Designing a minibinder against endoribonuclease YbeY

The target is YbeY from an unclassified gammaproteobacterium: MLLDIIWYKALSKLTKKNLKIMKIELINNHFKKIPEPFKKSEVVKLVDRVLEKIDYKNLENKQINIKYTSEEEMKMLNEKFYKKQGVTNVLAFSNFLEFAEEEEQLIGEIAICIKEIEREAKLYKKKLETRLKHMIVHGVLHLLGFDHKKKSEQIEMEKLENDIISSCLNEAPY

The starting binder has 82 residues: MDEVVIEVDGRRIRLKLKKSSERRLMFEYVGEVPLGDLSREVKDEIEEKVAEELSKEYEVIDMSLISKPRLIVHVKVRRKRR

This is the structural model for those sequences.
Amino acid sequence: MLLDIIWYKALSKLTKKNLKIMKIELINNHFKKIPEPFKKSEVVKLVDRVLEKIDYKNLENKQINIKYTSEEEMKMLNEKFYKKQGVTNVLAFSNFLEFAEEEEQLIGEIAICIKEIEREAKLYKKKLETRLKHMIVHGVLHLLGFDHKKKSEQIEMEKLENDIISSCLNEAPY
Amino acid sequence: MDEVVIEVDGRRIRLKLKKSSERRLMFEYVGEVPLGDLSREVKDEIEEKVAEELSKEYEVIDMSLISKPRLIVHVKVRRKRR
Repeated sequence: MLLDIIWYKALSKLTKKNLKIMKIELINNHFKKIPEPFKKSEVVKLVDRVLEKIDYKNLENKQINIKYTSEEEMKMLNEKFYKKQGVTNVLAFSNFLEFAEEEEQLIGEIAICIKEIEREAKLYKKKLETRLKHMIVHGVLHLLGFDHKKKSEQIEMEKLENDIISSCLNEAPY
Repeated sequence: MDEVVIEVDGRRIRLKLKKSSERRLMFEYVGEVPLGDLSREVKDEIEEKVAEELSKEYEVIDMSLISKPRLIVHVKVRRKRR
């Protein structure tokens, strides 16, 4: 008991210095040019803001993978894992179901279809940057355990997403 | 054990086991009510009590805690070797 507590405190101390740095693995096999808000440095800043807003604390270094997919790849992922047809803008895959020792730091993966986000931004007359950032924040919150099965949870999650995005963009409506 | 209950700062925190296989185990608590700011001391006590209880039966691999707007605790565990 005392040894376990001492070990836990030592582990917490070691991981504490890494709380501000979530490792982001950005995977882009399909696009030679990425609009500025989709670049890794901007995504890292956004994720850091999310972690700060929710007061995230962890014992180990953590990683989130973000993949920019083609439309065809997104169709396949959506059908295979969510049993839905067509392209969607974002999918999130929690790693708690599929972790091994070398993967225990991976929280999960977020698949993003840039083409679909661009289409939606044009269709709804919204800024591309705002739409993308909303999808990333939504995916990250889901991976960290936020859910919206109940209406109250949905309202809470939407408010949190809006607060985070407003603080980053200075472009959100009031 | 598939459930751990601790009491911290007058609150009962009940973590429930989630598993996808015999080797992929995580205890989870998701608070239903927003909390005010939790002090560092309260957050540390949560971590200490959870780790103490789970270490009776499991090896604690990792723990994360979210405190805003509500408390969420995830603890990855592994069964002890025999």

At the starting site, the binder's fourth strand and the following loop pair backbone to backbone with the target's stretch from Ile54 to Leu59. The binder's first helix faces target Asp55 and Lys57, while its second and third strands reach target Phe96. All structures and outcomes here are computer predictions, and none has been tested in an experiment. Each round changes the baseline, meaning the best design so far, and is compared with it.

1. What happens if binder Glu47, in the first helix, goes to Gln? The design ranks about the same, and the baseline stays. Glu47 lies against target Lys57 and forms a salt bridge with it. Gln keeps the packing and offers a hydrogen bond instead, which suggests that the negative charge is dispensable here.

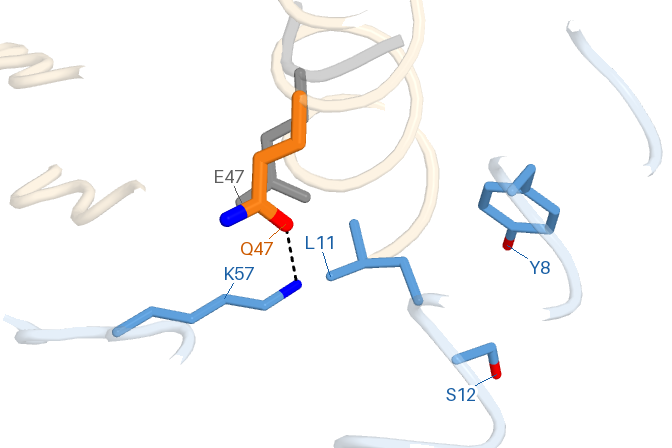
Glu47 to Gln near target Tyr8 and Lys57, with the old side chain gray, the new one orange and target residues blue. These views use one predicted model apiece and draw its polar contacts as dashes; the text follows the consensus of the predictions, so the two can differ.

2. How does the binder fare with Arg70 to Leu, in the loop after the fourth strand? It ranks worse, so the change is dropped. Arg70 rests on target Glu156 and pairs with its charge, whereas Leu finds no lasting partner. The pose shifts, and binder Met63 loses its backbone pairing with target Leu59. The salt bridge probably helps hold the binder in position.

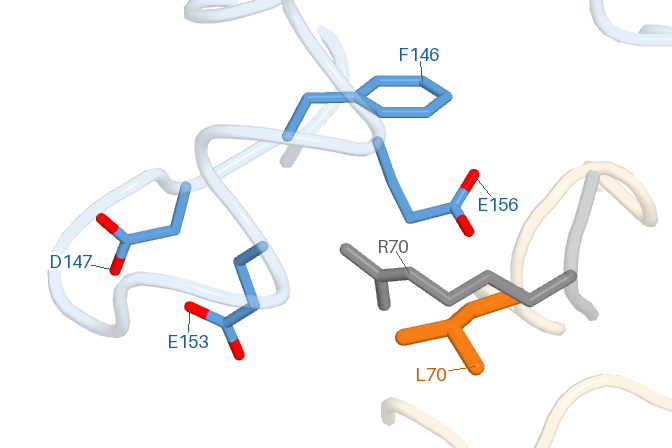
Arg70 to Leu, with target Phe146, Glu153 and Glu156.

3. What about Lys43 to Arg and Glu52 to Trp in the binder's first helix, with Leu65 to Asn in its fourth strand? The result ranks far worse and is discarded. In the baseline, Lys43 forms a salt bridge with target Asp55, Glu52 grazes target Ile5, and Leu65 pairs its backbone with target Lys57. The variant cannot be placed reliably on the target, and no single change can be blamed.

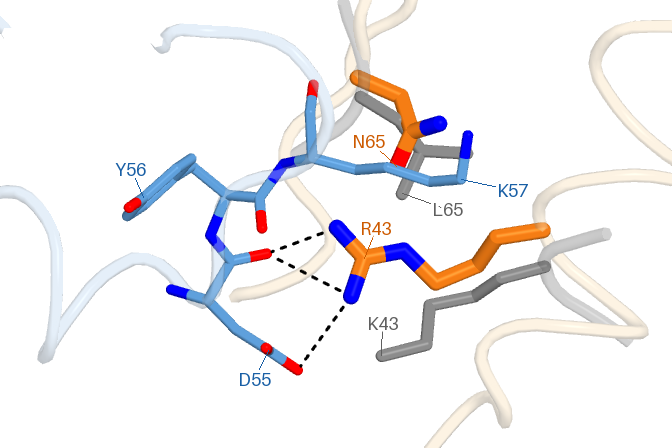
Lys43 to Arg and Leu65 to Asn, with target Asp55, Tyr56 and Lys57.

4. Suppose the binder takes Glu48 to Ile in the first helix, plus Arg23 to Lys and Ser67 to Ala in loops? This ranks better, and all three changes enter the baseline. Ile48 settles against target Tyr8, which Glu only brushed. Ala67 gives up serine's hydrogen bond to target Asp55 but packs against that residue and pairs with its backbone, while still pairing with target Ile54. Lys23 just reaches target Glu98, where Arg had no regular contact. The pose shifts, and binder Lys18 gains a salt bridge with target Glu153. Nonpolar packing and extra backbone pairing may both help, but the credit cannot be divided.

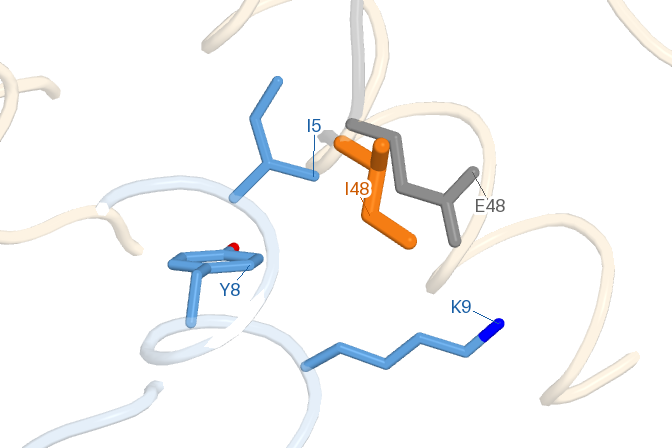
Glu48 to Ile, with target Ile5, Tyr8 and Lys9.

5. Where do Arg24 to Ser in a binder loop, Ile66 to Gln in the fourth strand and Ala67 to Ser just beyond it lead? To a design that ranks far worse and is not kept. No dependable pose emerges. In the baseline, Arg24 hydrogen-bonds to the backbone of target Asn95 and Ala100, Ala67 pairs with target Ile54 and Asp55, and Ile66 nestles among target Ile54, Tyr56, Leu144 and Phe146. Polar Gln would suit that hydrophobic patch poorly, though it is not tested alone.

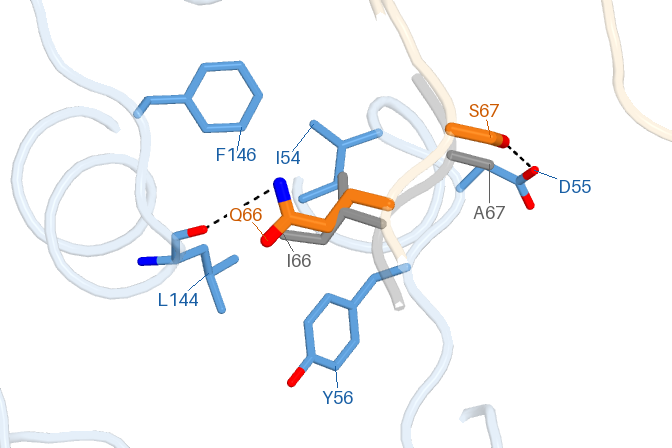
Ile66 to Gln and Ala67 to Ser, with target Ile54, Asp55, Tyr56, Leu144 and Phe146.

6. What follows from Glu28 to Pro in the binder's third strand, with Lys43 to Arg and Glu52 to Asp in the first helix? Again the design ranks far worse, leaving the baseline in place. Glu28 lies against target Phe96, Lys43 bridges to target Asp55, and Glu52 has no consistent partner. The variant's placement is uncertain. Proline lacks a backbone NH and could disrupt the strand, but Arg43, shared with round 3, is also a suspect.

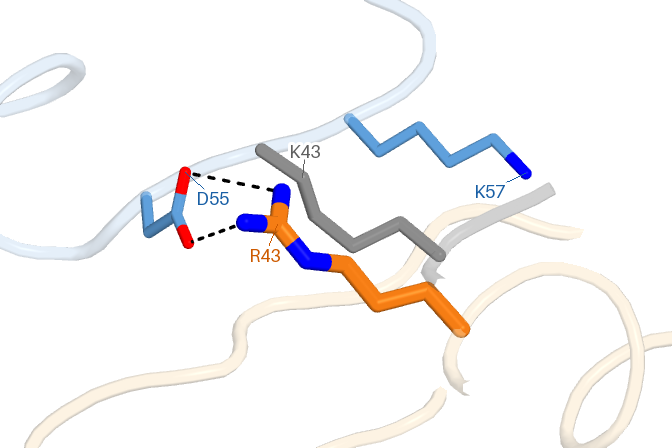
Lys43 to Arg, with target Asp55 and Lys57.

7. And Arg24 to Trp in the binder's loop, with Met63 to Phe and Ser64 to Val in the fourth strand? The combination ranks worse and is set aside. Trp24 still packs against target Asn95 and Glu102 and hydrogen-bonds to the latter, but lacks arginine's bonds to the target backbone. Phe63 bonds to target Asn58 instead of pairing with Leu59, and Val64 leaves target Tyr56 and Asn58 for Leu59. The pose shifts, and either region could account for the decline.

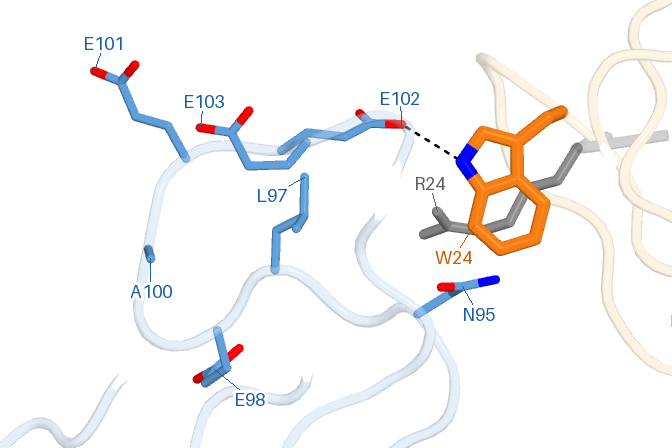
Arg24 to Trp, with target Asn95, Ala100 and Glu102.

8. How do binder Arg24 to Leu, Ile48 to Arg in the first helix and Glu59 to Gln in the fourth strand turn out? They rank far worse together, and none is kept. Leu24 cannot make arginine's side-chain hydrogen bonds and only skims target Leu97 and Phe99. Arg48 loses isoleucine's contact with target Tyr8, while binder position 59 has no stable contact either way. The pose moves, plausibly because two separate footholds weaken at once.

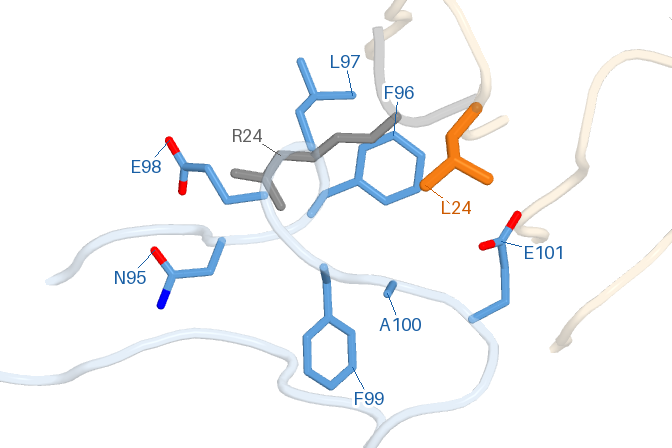
Arg24 to Leu, with target Asn95, Leu97, Phe99 and Ala100.

9. What if the binder takes Lys19 to Leu in the second strand, Glu47 to Lys in the first helix and Ile61 to Lys in the fourth strand? It ranks far worse, and the baseline holds. Lys19 only brushes target Phe96 and Ile61 makes no regular contact, but Glu47 pairs with target Lys57. Reversing that charge could cause repulsion, although the variant gives no trustworthy pose in which to check.

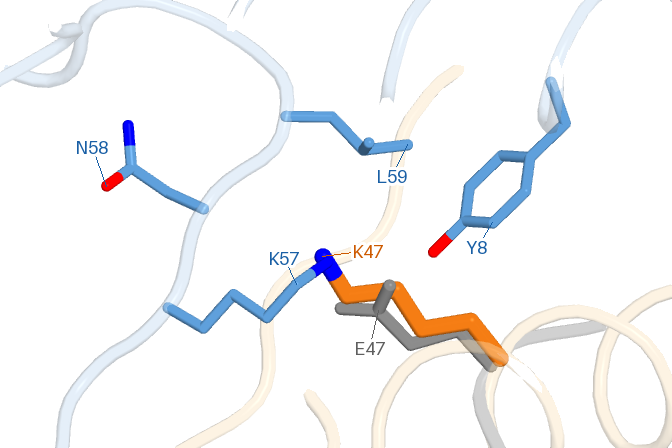
Glu47 to Lys, with the variant laid onto the earlier design's pose, near target Lys57, Asn58 and Leu59.

10. What does Asp44 to Tyr, in the binder's first helix, do alone? The design ranks far worse, so Asp stays. Asp44 forms a salt bridge with target Lys57, and the bulky, neutral Tyr makes no lasting contact in its place. The pose shifts, costing binder Lys18 and Arg24 their bonds to the target. Unlike the acid at binder position 47, this one appears important.

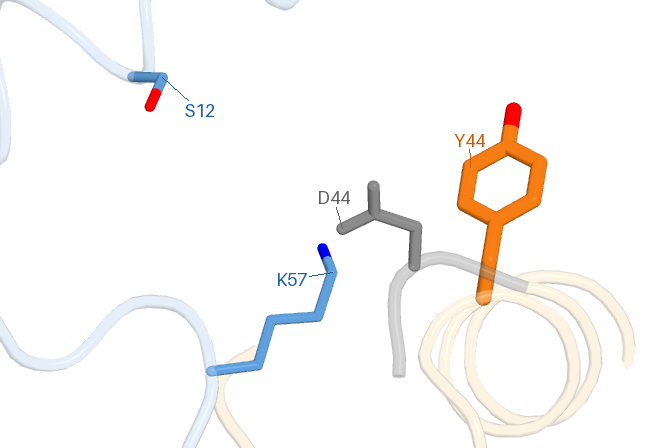
Asp44 to Tyr, with target Ser12 and Lys57.

11. What comes of Arg40 to Phe and Glu47 to Lys in the binder's first helix, with Lys68 to Arg in a loop? This set ranks far worse and is rejected. In the baseline, Arg40 has no steady partner, Glu47 bridges to target Lys57, and Lys68 pairs with target Ile54 and rests on Asp55. No convincing pose is found. The charge reversal recurs from round 9, which adds suspicion without isolating it.

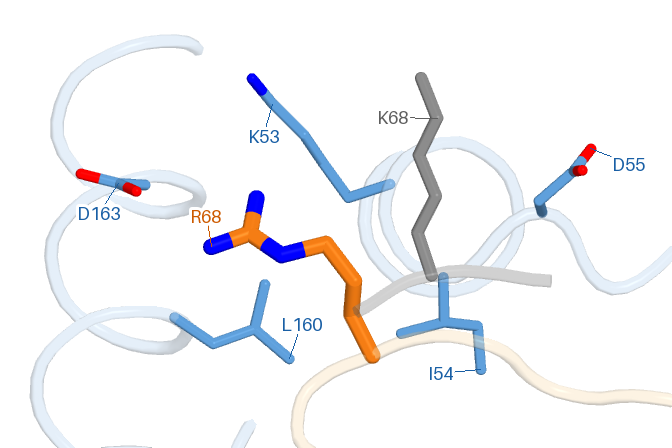
Lys68 to Arg, with target Lys53, Ile54 and Asp55.

12. What if binder Glu47 goes to Leu? The design ranks better and becomes the baseline. The salt bridge disappears, but Leu still packs against target Lys57 and also reaches Leu59. Lysine has a long nonpolar stem, so a leucine may suit this spot while binder Asp44 attends to the charge. Elsewhere, binder His74 gains a hydrogen bond to the backbone of target Leu144, and binder Arg24 trades its bonds to the target backbone for contact with Phe96.

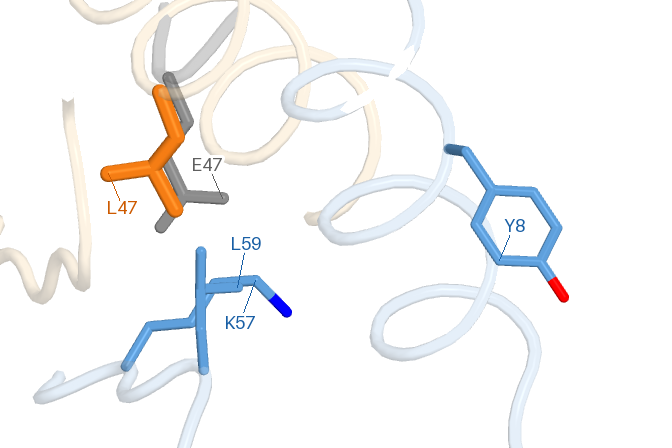
Glu47 to Leu, with target Tyr8, Lys57 and Leu59.

13. How does Arg24 to Thr, in the binder's loop, fare by itself? It ranks worse, and Arg remains. In this baseline, Arg24 lies against target Asn95 and Phe96, though close to the like charge of target Lys62. Thr bonds to the backbone of target Leu97 but loses that packing, and binder Lys19 comes off target Phe96. Arginine's reach seems to be worth more than the new bond.

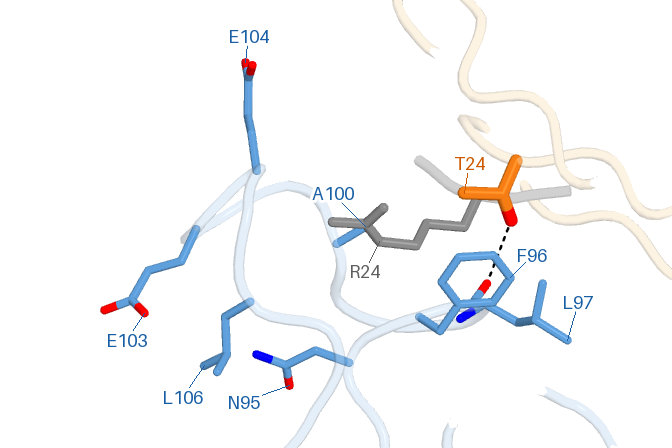
Arg24 to Thr, with target Asn95, Phe96 and Leu97.

14. What about Leu47 to Trp in the binder's first helix? This ranks far worse, so Leu is retained. Trp still touches target Lys57 but meets Asn58 instead of Leu59. Binder Met63 also loses its packing on target Leu59, and binder Lys18 its salt bridge with target Glu153. The large ring probably fits this space less well than leucine.

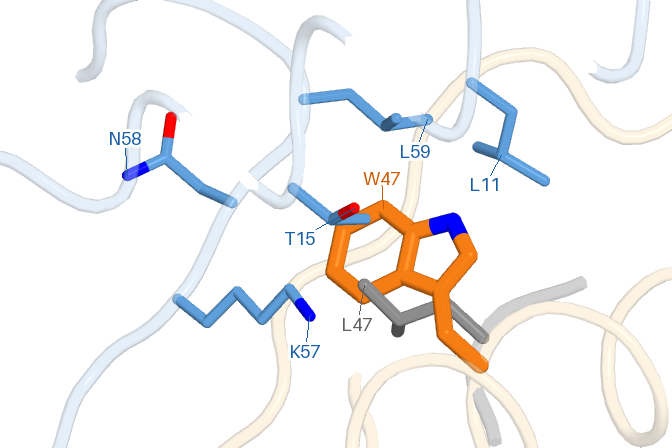
Leu47 to Trp, with target Lys57, Asn58 and Leu59.

15. What is the effect of Glu28 to Met in the binder's third strand? The design ranks better, and Met28 joins the baseline. By now Glu28 has no consistent target contact, whereas Met lies against target Gly145, taking over from binder Met26. Glycine leaves its backbone exposed, which may suit a flexible nonpolar neighbor. Binder Arg24 also hydrogen-bonds to the backbone of target Asn95, Leu97 and Ala100.

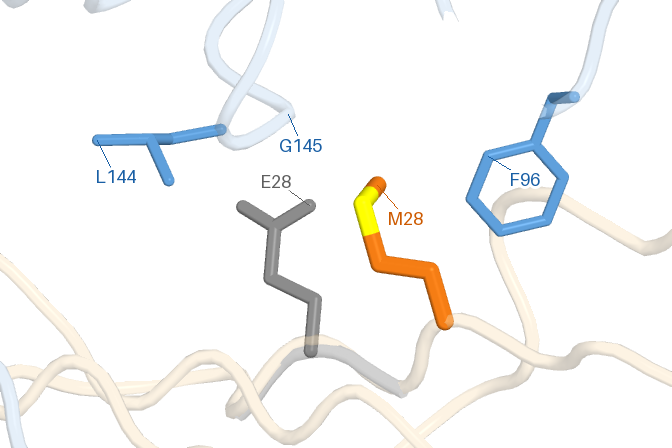
Glu28 to Met, with the old binder laid onto the new pose, near target Phe96, Leu144 and Gly145.

16. How does the binder respond to Ile48 to Thr in the first helix, with Arg24 to Ser and Ala67 to Val in loops? It ranks far worse, and the changes are dropped. In the baseline, Ile48 packs against target Trp7 and Leu11, Arg24 grips the target loop around Leu97, and Ala67 sits against target Asp55. The variant has no reliable pose. Ser is shorter, Thr more polar and Val bulkier than what each replaces, so any could contribute.

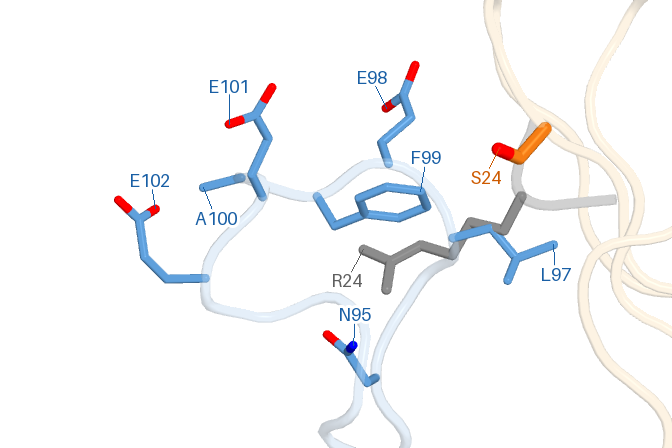
Arg24 to Ser, with target Asn95, Leu97, Ala100 and Glu102.

17. And Ser20 to Pro, in the binder's second strand? The variant ranks worse, so Ser stays. Ser20 only grazes target Phe96, and Pro has no regular contact. Nearby, binder Lys19 moves from target Phe96 to Leu97, and binder Arg24 lets go of target Ala100 and Glu102. Proline may act indirectly, by distorting the strand that positions them.

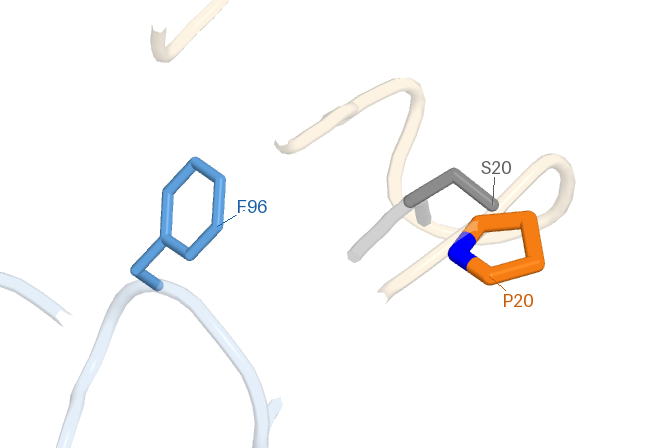
Ser20 to Pro, with target Phe96.

18. What does Glu52 to Asp, in the binder's first helix, do alone? The ranking is essentially unchanged, and the baseline keeps Glu. Glu52 has no steady partner, while Asp comes near the like charge of target Asp4 at no evident cost. This hints that the other changes in round 6 caused its decline, though the baseline differed then.

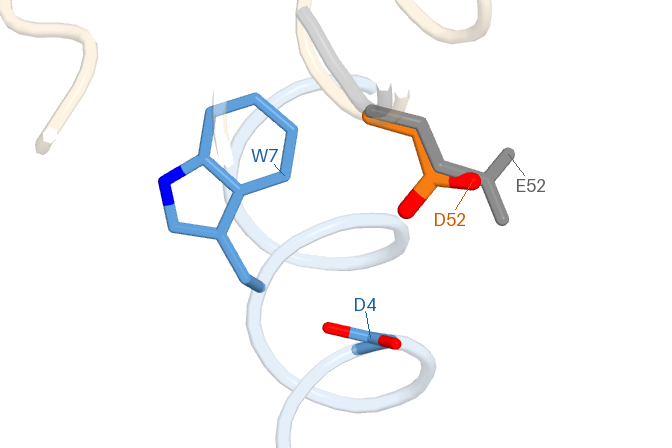
Glu52 to Asp, with target Asp4 and Trp7.

The best design is the one from round 15, which ranks far better than the start and has a confidently predicted interface. It carries Arg23 to Lys, Glu28 to Met, Glu47 to Leu, Glu48 to Ile and Ser67 to Ala.

Its sequence is: MDEVVIEVDGRRIRLKLKKSSEKRLMFMYVGEVPLGDLSREVKDEILIKVAEELSKEYEVIDMSLIAKPRLIVHVKVRRKRR

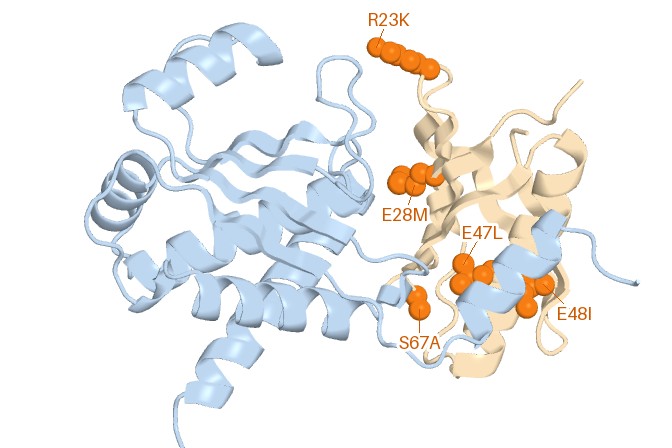
The whole final complex, with the target pale blue, the binder pale orange and side chains that differ from the start as orange spheres.

What does this target want? The predictions favor a binder whose residues 63 to 68 pair with the target backbone from Ile54 to Leu59, with hydrophobic Ile66 against target Ile54, Tyr56, Leu144 and Phe146. They favor a medium-sized nonpolar residue at binder position 47, beside target Lys57, and Met at 28, over target Gly145. Binder Ile48, on target Trp7 and Leu11, and the small Ala67 also belong to the preferred design, though neither is tested alone.

Among charged binder residues, the predictions favor Asp44 for target Lys57, Arg70 for target Glu156, and the long Arg24 for the target loop from Asn95 to Glu102. They count against trading those for Tyr, Leu and Thr, respectively, and against Trp at binder position 47 or Pro at 20. Binder Lys47, Arg43, Gln66 and Pro28 appear only in combinations that rank far worse, so they call for caution although their individual effects are unknown.